The surface that this nanobody covers on its target, a bacterial ribosome-associated protein, is made mostly of loops, with the end of a helix and part of a strand alongside. An exposed phenylalanine lies among charged side chains there, some acidic and some basic.

The target sequence is: MREFKLSTEHIELVKLLKLLRIAQTGGHAKIIVEDGEVIRNGEPEFRKRAKLVKGDVLEIMGETIKIV

The starting nanobody is: QVQLQESGGGLVQPGGSLRLSCAASGFLSDDDIMNWVRQAPGEGREWVSSIFWDTGRTYYADSVKGRFTIARDNVKNTLYLLMDSLKSDDTAVYYCARDSRLGESTDNSYDSWGQGTQVTVSS

Predicted complex (target, then binder):
Amino acid sequence: MREFKLSTEHIELVKLLKLLRIAQTGGHAKIIVEDGEVIRNGEPEFRKRAKLVKGDVLEIMGETIKIV
Amino acid sequence: QVQLQESGGGLVQPGGSLRLSCAASGFLSDDDIMNWVRQAPGEGREWVSSIFWDTGRTYYADSVKGRFTIARDNVKNTLYLLMDSLKSDDTAVYYCARDSRLGESTDNSYDSWGQGTQVTVSS
């Protein structure tokens, strides 16, 4: 399980995917999200601009990321 | 504003089948994702299935794959959940829920919910 520490109240899903190098571009991140590859708190997150907050648990391509 | 009303729930024996319907009043956008979500007594909600309204592309929770089928009828503005091989673990209130994919949400929120329909699988 990886942890991502927030420096603010939230982070956008697309921005997180780029920061973690899971996506190279916003377009790549959009495709990942639209393909249902992001499971947020046990549910698919199809909103690329979803605001992730502390306590969120993401499952992406077999990897688990907790927002802290 | 879209309003959702589920129907088709009931009491069924293990191994049985049910078809749930969700009638939408108002227009669903091409960008909408329609969902089935269930909640058993005393438990948190559990996502069941999703369908992209425009393309018909479908997604299922591992717990229901191969047993449940999500479908939609664009003309009738109706979402369906065909449930086969029902188990006692499937007992829950089933909700249809709309995700418009617009805006910036701080949780896994849906823009519209129905009132739910009870499915009971008795042993």
């Amino acid at each position: 399980m990886r942890e991502f520490k927030l420096s603010t109240e939230h982070i956008e899903l697309v921005k997180l995917l780029k920061l973690l190098r899971i996506a190279q571009t916003g377009g790549h991140a959009k495709i990942i999200v639209e393909d249902g590859e992001v499971i947020r708190n046990g549910e698919p997150e199809f909103r690329k601009r979803a605001k992730l907050v502390k306590g969120d648990v993401l499952e992406i391509m077999g990897e688990t990321i907790k927002i802290v | 504003q879209v309003q959702l009303q589920e129907s088709g729930g009931g009491l069924v024996q293990p191994g049985g089948s049910l078809r749930l319907s969700c009638a939408a009043s108002g227009f669903l956008s091409d960008d909408d994702i329609m969902n089935w979500v269930r909640q058993a007594p005393g438990e948190g909600r559990e996502w069941v299935s999703s369908i992209f309204w425009d393309t018909g592309r479908t997604y299922y929770a591992d717990s229901v794959k191969g047993r449940f089928t999500i479908a939609r009828d664009n003309v009738k503005n109706t979402l369906y959940l065909l449930m086969d091989s029902l188990k006692s673990d499937d007992t829950a209130v089933y909700y249809c829920a709309r995700d418009s994919r617009l805006g910036e949400s701080t949780d896994n929120s849906y823009d519209s919910w129905g009132q739910g329909t009870q499915v009971t699988v008795s042993s």

All structures and outcomes described here are computed predictions, and none has been tested by experiment. Residues are numbered sequentially along each chain, without an antibody numbering scheme.

In the starting complex, binder residues I33, S50, F52, Y59 and R101 surround the target's phenylalanine, F46. Binder R45, R57 and R101 form salt bridges with target E43, D35 and E34, respectively, while CDR3, the third binding loop, runs along target R40, R47, R49 and K51. Each round makes a mutation in the working design, the best variant so far, and is judged against it.

Round 1 makes N108G in CDR3, which is predicted to weaken binding. N108 rests against target R40 and E43 and hydrogen bonds to N41 and the backbone of R40. With glycine, the nanobody has no reliable placement on the target. Removing the side chain probably costs these contacts and loosens the loop as well.

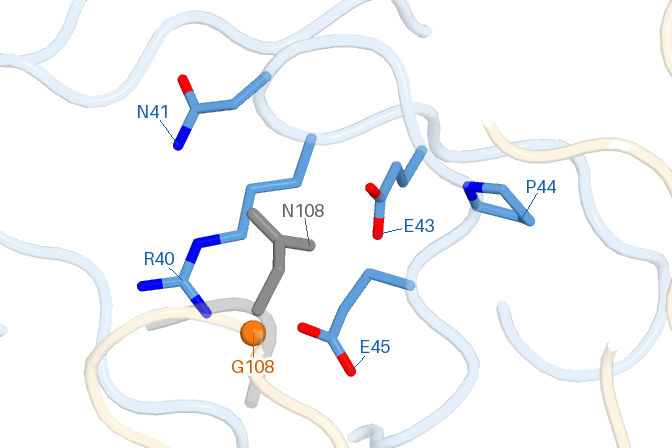
N108G is shown near target R40, N41 and E43, with the old side chain in gray, the new residue in orange and the target's residues in blue. In every panel, a dashed line is a polar contact in that particular model; the discussion ignores those that don't recur across predictions.

Round 2 tries L102F, also in CDR3, and the mutation is predicted to be tolerated, with no clear change. The leucine only grazes target R47, and the phenylalanine makes no consistent contact. A position so little involved plausibly accepts either hydrophobic residue. The working design keeps L102.

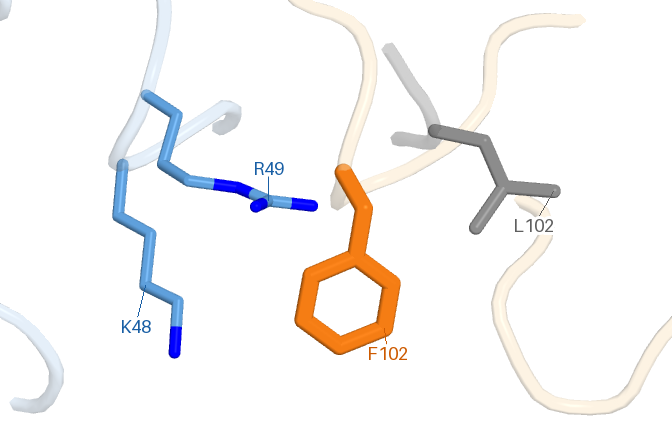
L102F is shown with target K48 and R49.

In round 3, I33F in CDR1 comes out behind in the prediction. I33 lies against target F46, whereas the variant cannot be placed with confidence. Two aromatic rings can pack well together, but only if there is room, and the larger side chain may crowd the space that F46 occupies.

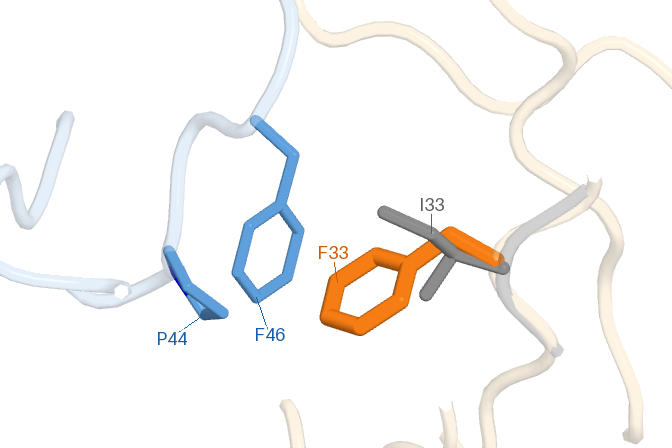
The I33F variant is laid onto the earlier design's pose, beside target P44 and F46.

Round 4 introduces S50D in CDR2, and this variant is expected to be a weaker binder. The small, neutral serine touches target F46; with aspartate, the binding arrangement becomes uncertain. A likely reason is that a carboxylate beside the ring must shed water without gaining a partner for its charge.

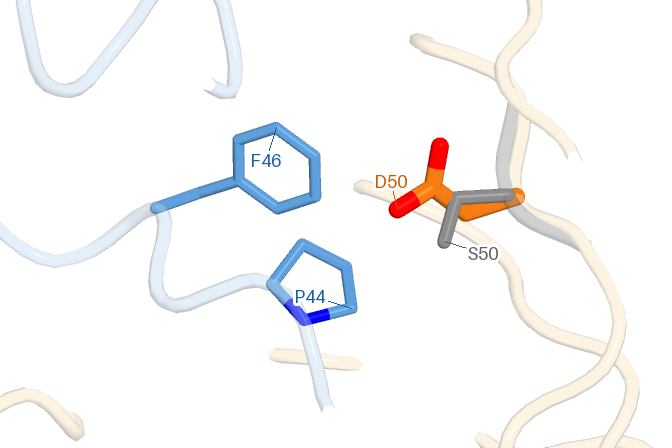
The S50D variant is overlaid on the earlier design's pose, with target P44 and F46.

Round 5 makes S109D in CDR3, which outperforms the working design in silico. S109 has a backbone hydrogen bond to target R47, yet D109 holds no steady contact. Binder R101 also stops packing against target F46, as does binder E104 against target K51. The contacts do not explain the gain, although extra negative charge may suit this basic stretch of the target. S109D is carried forward.

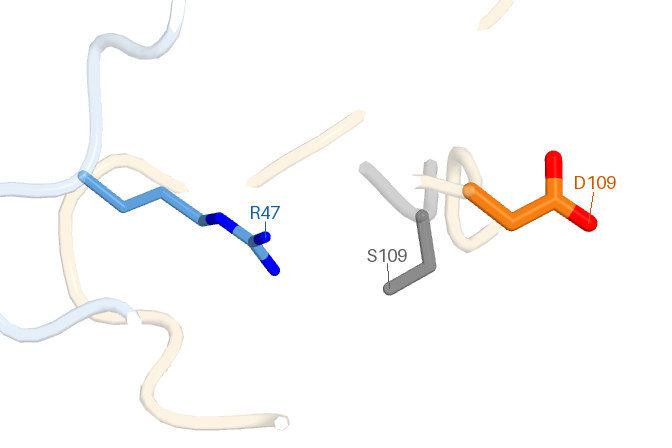
S109D is shown beside target R47.

In round 6, S105D in CDR3 is predicted to be severely damaging. The backbone of S105 hydrogen bonds to the backbone of target K51, and the aspartate variant yields no dependable complex. An acid near a lysine might look attractive, but backbone pairing brings two chains close together and may leave little room for a larger, charged group.

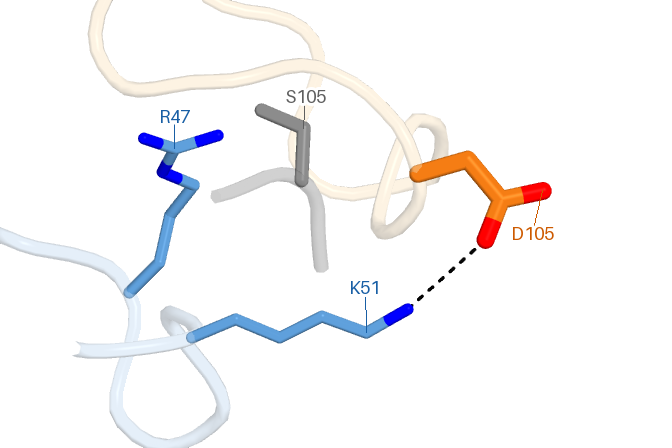
S105D is shown with target R47 and K51.

Round 7 tests N108S, which falls far behind in the prediction. In the current working design, N108 packs against target R40; with serine, the nanobody's position is unresolved. Taken with the glycine result, this suggests that the reach and shape of the asparagine amide matter, and that a shorter polar group cannot stand in for it.

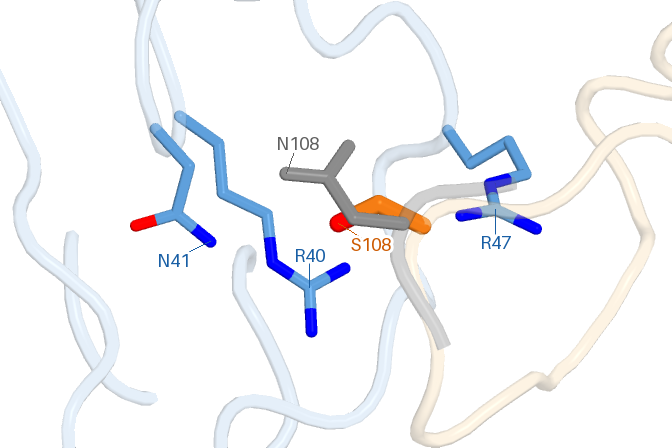
N108S is shown with target R40, N41 and R47.

Round 8 places R101W in CDR3 and is predicted to weaken binding greatly. R101 now makes only glancing contact with target E34, F46, R47 and K48, yet the tryptophan variant has no well-defined fit. Such light contacts hardly account for so large a loss. Perhaps a rigid indole cannot settle among charged neighbours as a flexible arginine can.

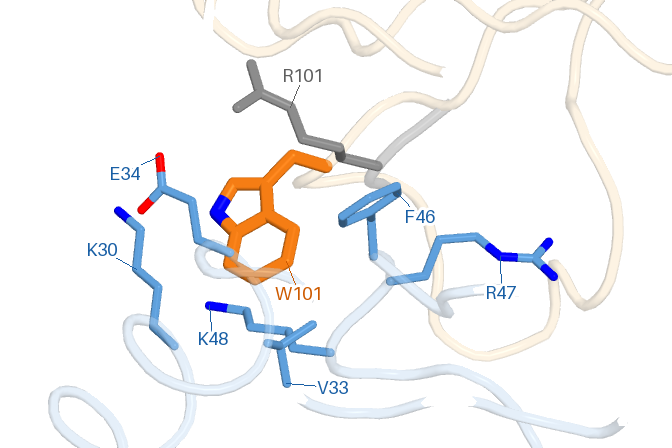
R101W is shown among target residues including E34, F46, R47 and K48.

In round 9, S105M underperforms badly in silico. Where serine pairs its backbone with that of target K51, methionine leaves the complex uncertain. Because methionine is uncharged, charge alone cannot explain both substitutions at this position, and excess size becomes the more plausible common cause.

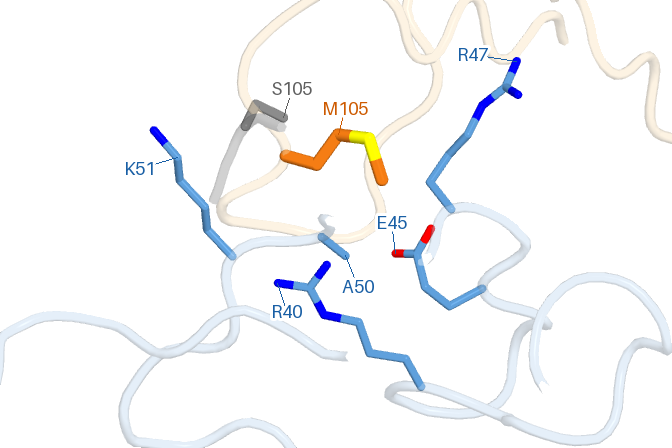
S105M is shown with target R40, E45, R47, A50 and K51.

Round 10 tries S105E, and the variant is expected to be a much weaker binder. No trustworthy arrangement replaces the one that held the backbone bond to target K51. Aspartate, methionine and glutamate differ in length and polarity, but all are larger than serine, which fits a tight site or a need for the hydroxyl. S105 stays.

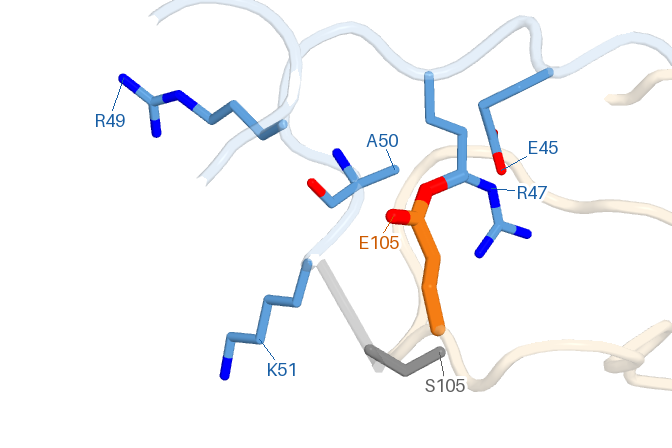
S105E is shown with target E45, R47, R49, A50 and K51.

Round 11 makes F52N in CDR2, a mutation predicted to be highly damaging. F52 packs against target E34 and F46, and with asparagine the nanobody finds no convincing seat. A short polar amide probably cannot replace the broad nonpolar face that helps cover the target's ring.

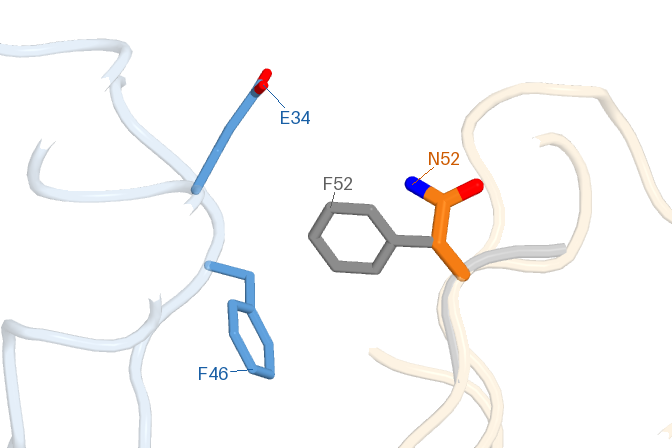
The F52N variant is laid onto the earlier design's pose, near target E34 and F46.

In round 12, D107S in CDR3 is predicted to strengthen binding. Aspartate and serine both make a backbone hydrogen bond to target R47, and elsewhere binder Y110 loses its hydrogen bond to target E43. These contacts leave the improvement unexplained; a small neutral residue may simply suit the loop's shape better. The working design becomes D107S+S109D.

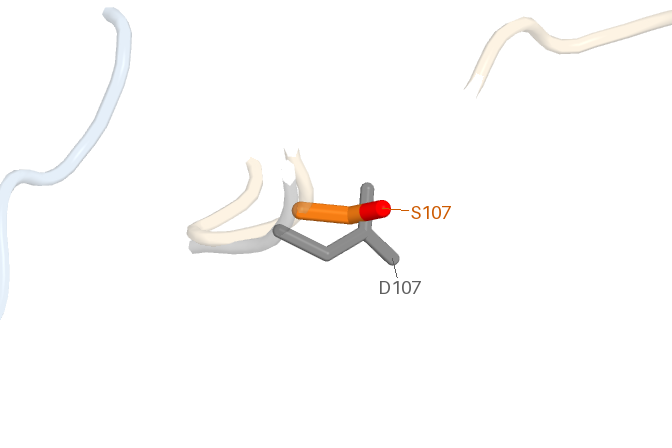
D107S is shown with no target residue close enough to be drawn.

Round 13 changes the same position with S107V, which comes out far behind in the prediction. S107 makes its backbone bond to target R47, whereas the valine variant has no reliable binding geometry. Unlike serine and aspartate, valine is nonpolar and branches next to the backbone, so it may disfavor the conformation this loop needs. Serine is retained.

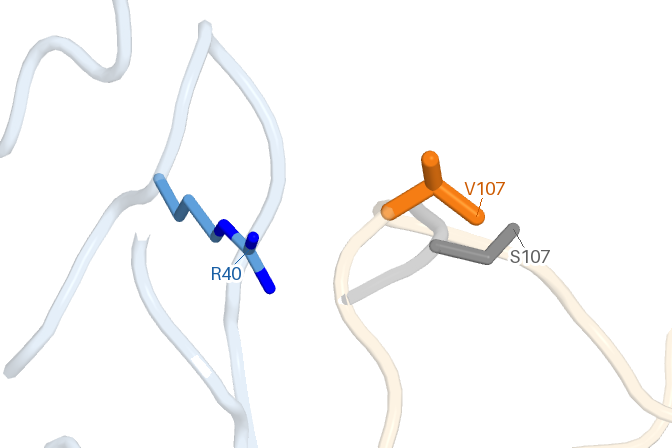
S107V is shown near target R40.

Round 14 makes I33V, which is predicted to be advantageous. Valine packs against target F46 just as isoleucine does, and binder R101 regains its contact with that ring. Trimming a carbon may let F46 settle more snugly among its neighbours, a reading that also fits the loss with the bulkier phenylalanine. The working design is now I33V+D107S+S109D.

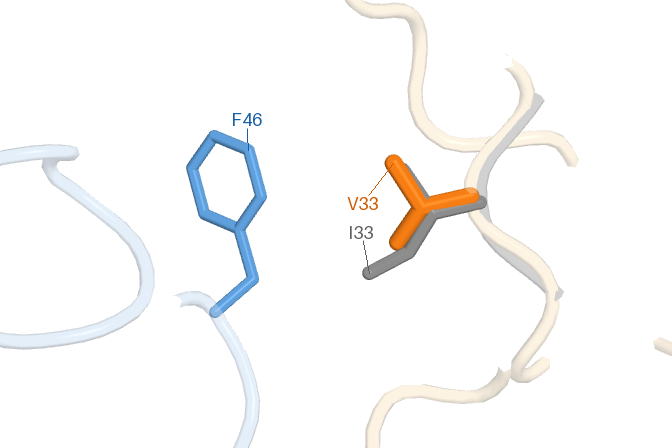
I33V is shown beside target F46.

In round 15, D109S restores the starting residue and is predicted to weaken binding sharply. D109 only brushes target R47, while serine packs against it. Elsewhere, binder Y59 gains contact with target D35, and binder R101 loses its salt bridge to target E34. These mixed changes do not readily explain the size of the loss. Still, both directions of the swap favor aspartate, perhaps through longer-range attraction or loop shape, and D109 stays.

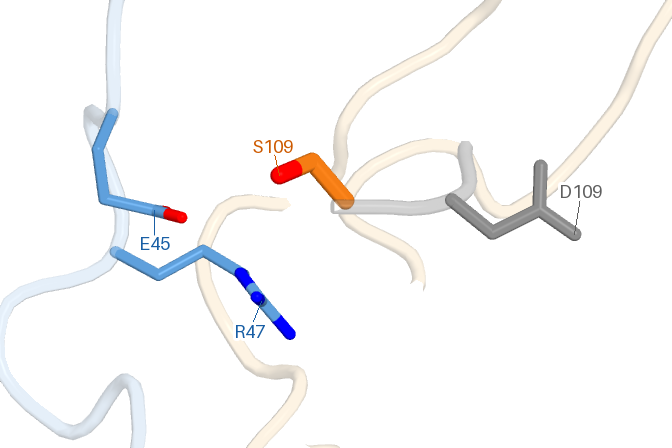
D109S is shown near target E45 and R47, with the old binder laid onto the new pose.

Round 16 tests R57H in CDR2, and it underperforms by a wide margin in silico. R57 lies against target D35, forms a salt bridge with it and hydrogen bonds to the backbone of E34. Histidine keeps no lasting contact, although binder Y59 gains packing against D35. Being shorter and mostly neutral, histidine seems poorly equipped for this acidic helix end, and R57 is kept.

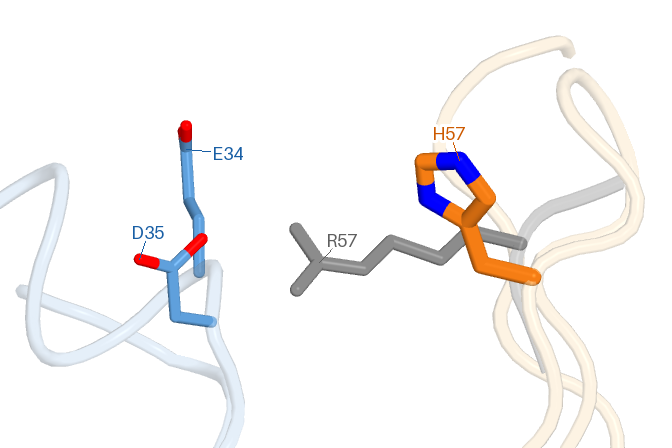
R57H is shown with target E34 and D35.

Round 17 introduces D99Y in CDR3, which comes out ahead in the prediction. D99 forms a salt bridge with target R47; tyrosine instead packs against F46 and R47 and hydrogen bonds to the backbone of F46. Binder S107 and D109 gain backbone hydrogen bonds to target R40 and R47, respectively. In exchange, binder S50 loses contact with F46, and binder R101 loses its salt bridge to target E34. The new packing and hydrogen bonds apparently outweigh the lost charge pairs, and D99Y is carried forward.

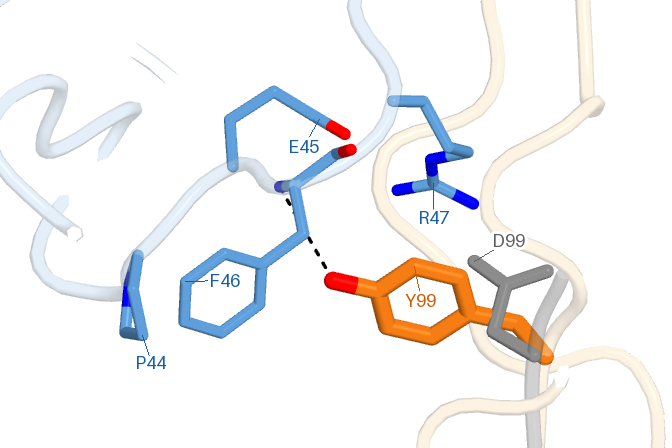
D99Y is shown with target P44, E45, F46 and R47.

The best design overall is I33V+D99Y+D107S+S109D. Its interface is modelled with confidence, and it is expected to be a much stronger binder than the starting nanobody.

Its sequence is: QVQLQESGGGLVQPGGSLRLSCAASGFLSDDDVMNWVRQAPGEGREWVSSIFWDTGRTYYADSVKGRFTIARDNVKNTLYLLMDSLKSDDTAVYYCARYSRLGESTSNDYDSWGQGTQVTVSS

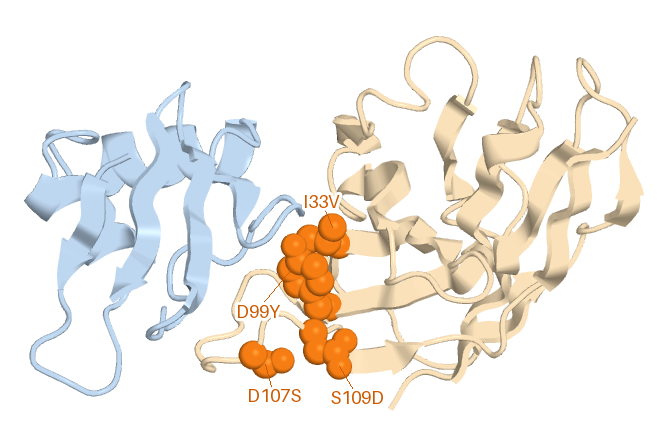
The whole final complex is shown with the target in pale blue, the binder in pale orange and the side chains that differ from the start as orange spheres.

For this target, the predictions favor a binder that fits closely around F46. That means a compact aliphatic residue at binder position 33, with valine the best of those tried, an aromatic ring at 52, and a tyrosine at 99 that can both pack and reach the target's backbone. Binder Y59 and R101 complete the enclosure. At the acidic helix end, a long, positively charged arginine at binder position 57 is preferred opposite target D35. Framework residues R45 and W47 meet target E43, and binder E104 pairs with target R49, although no mutation tests their importance.

Along CDR3, the predictions favor serine at 105 and 107, asparagine at 108 and aspartate at 109. Much of this stretch meets the target through backbone hydrogen bonds, so its side chains may matter as much for the shape they allow as for what they touch. The changes to avoid are added bulk at 33, 101 or 105, an acid at 50, a small polar residue at 52, valine at 107, a return to serine at 109, and shorter side chains at 57 or 108.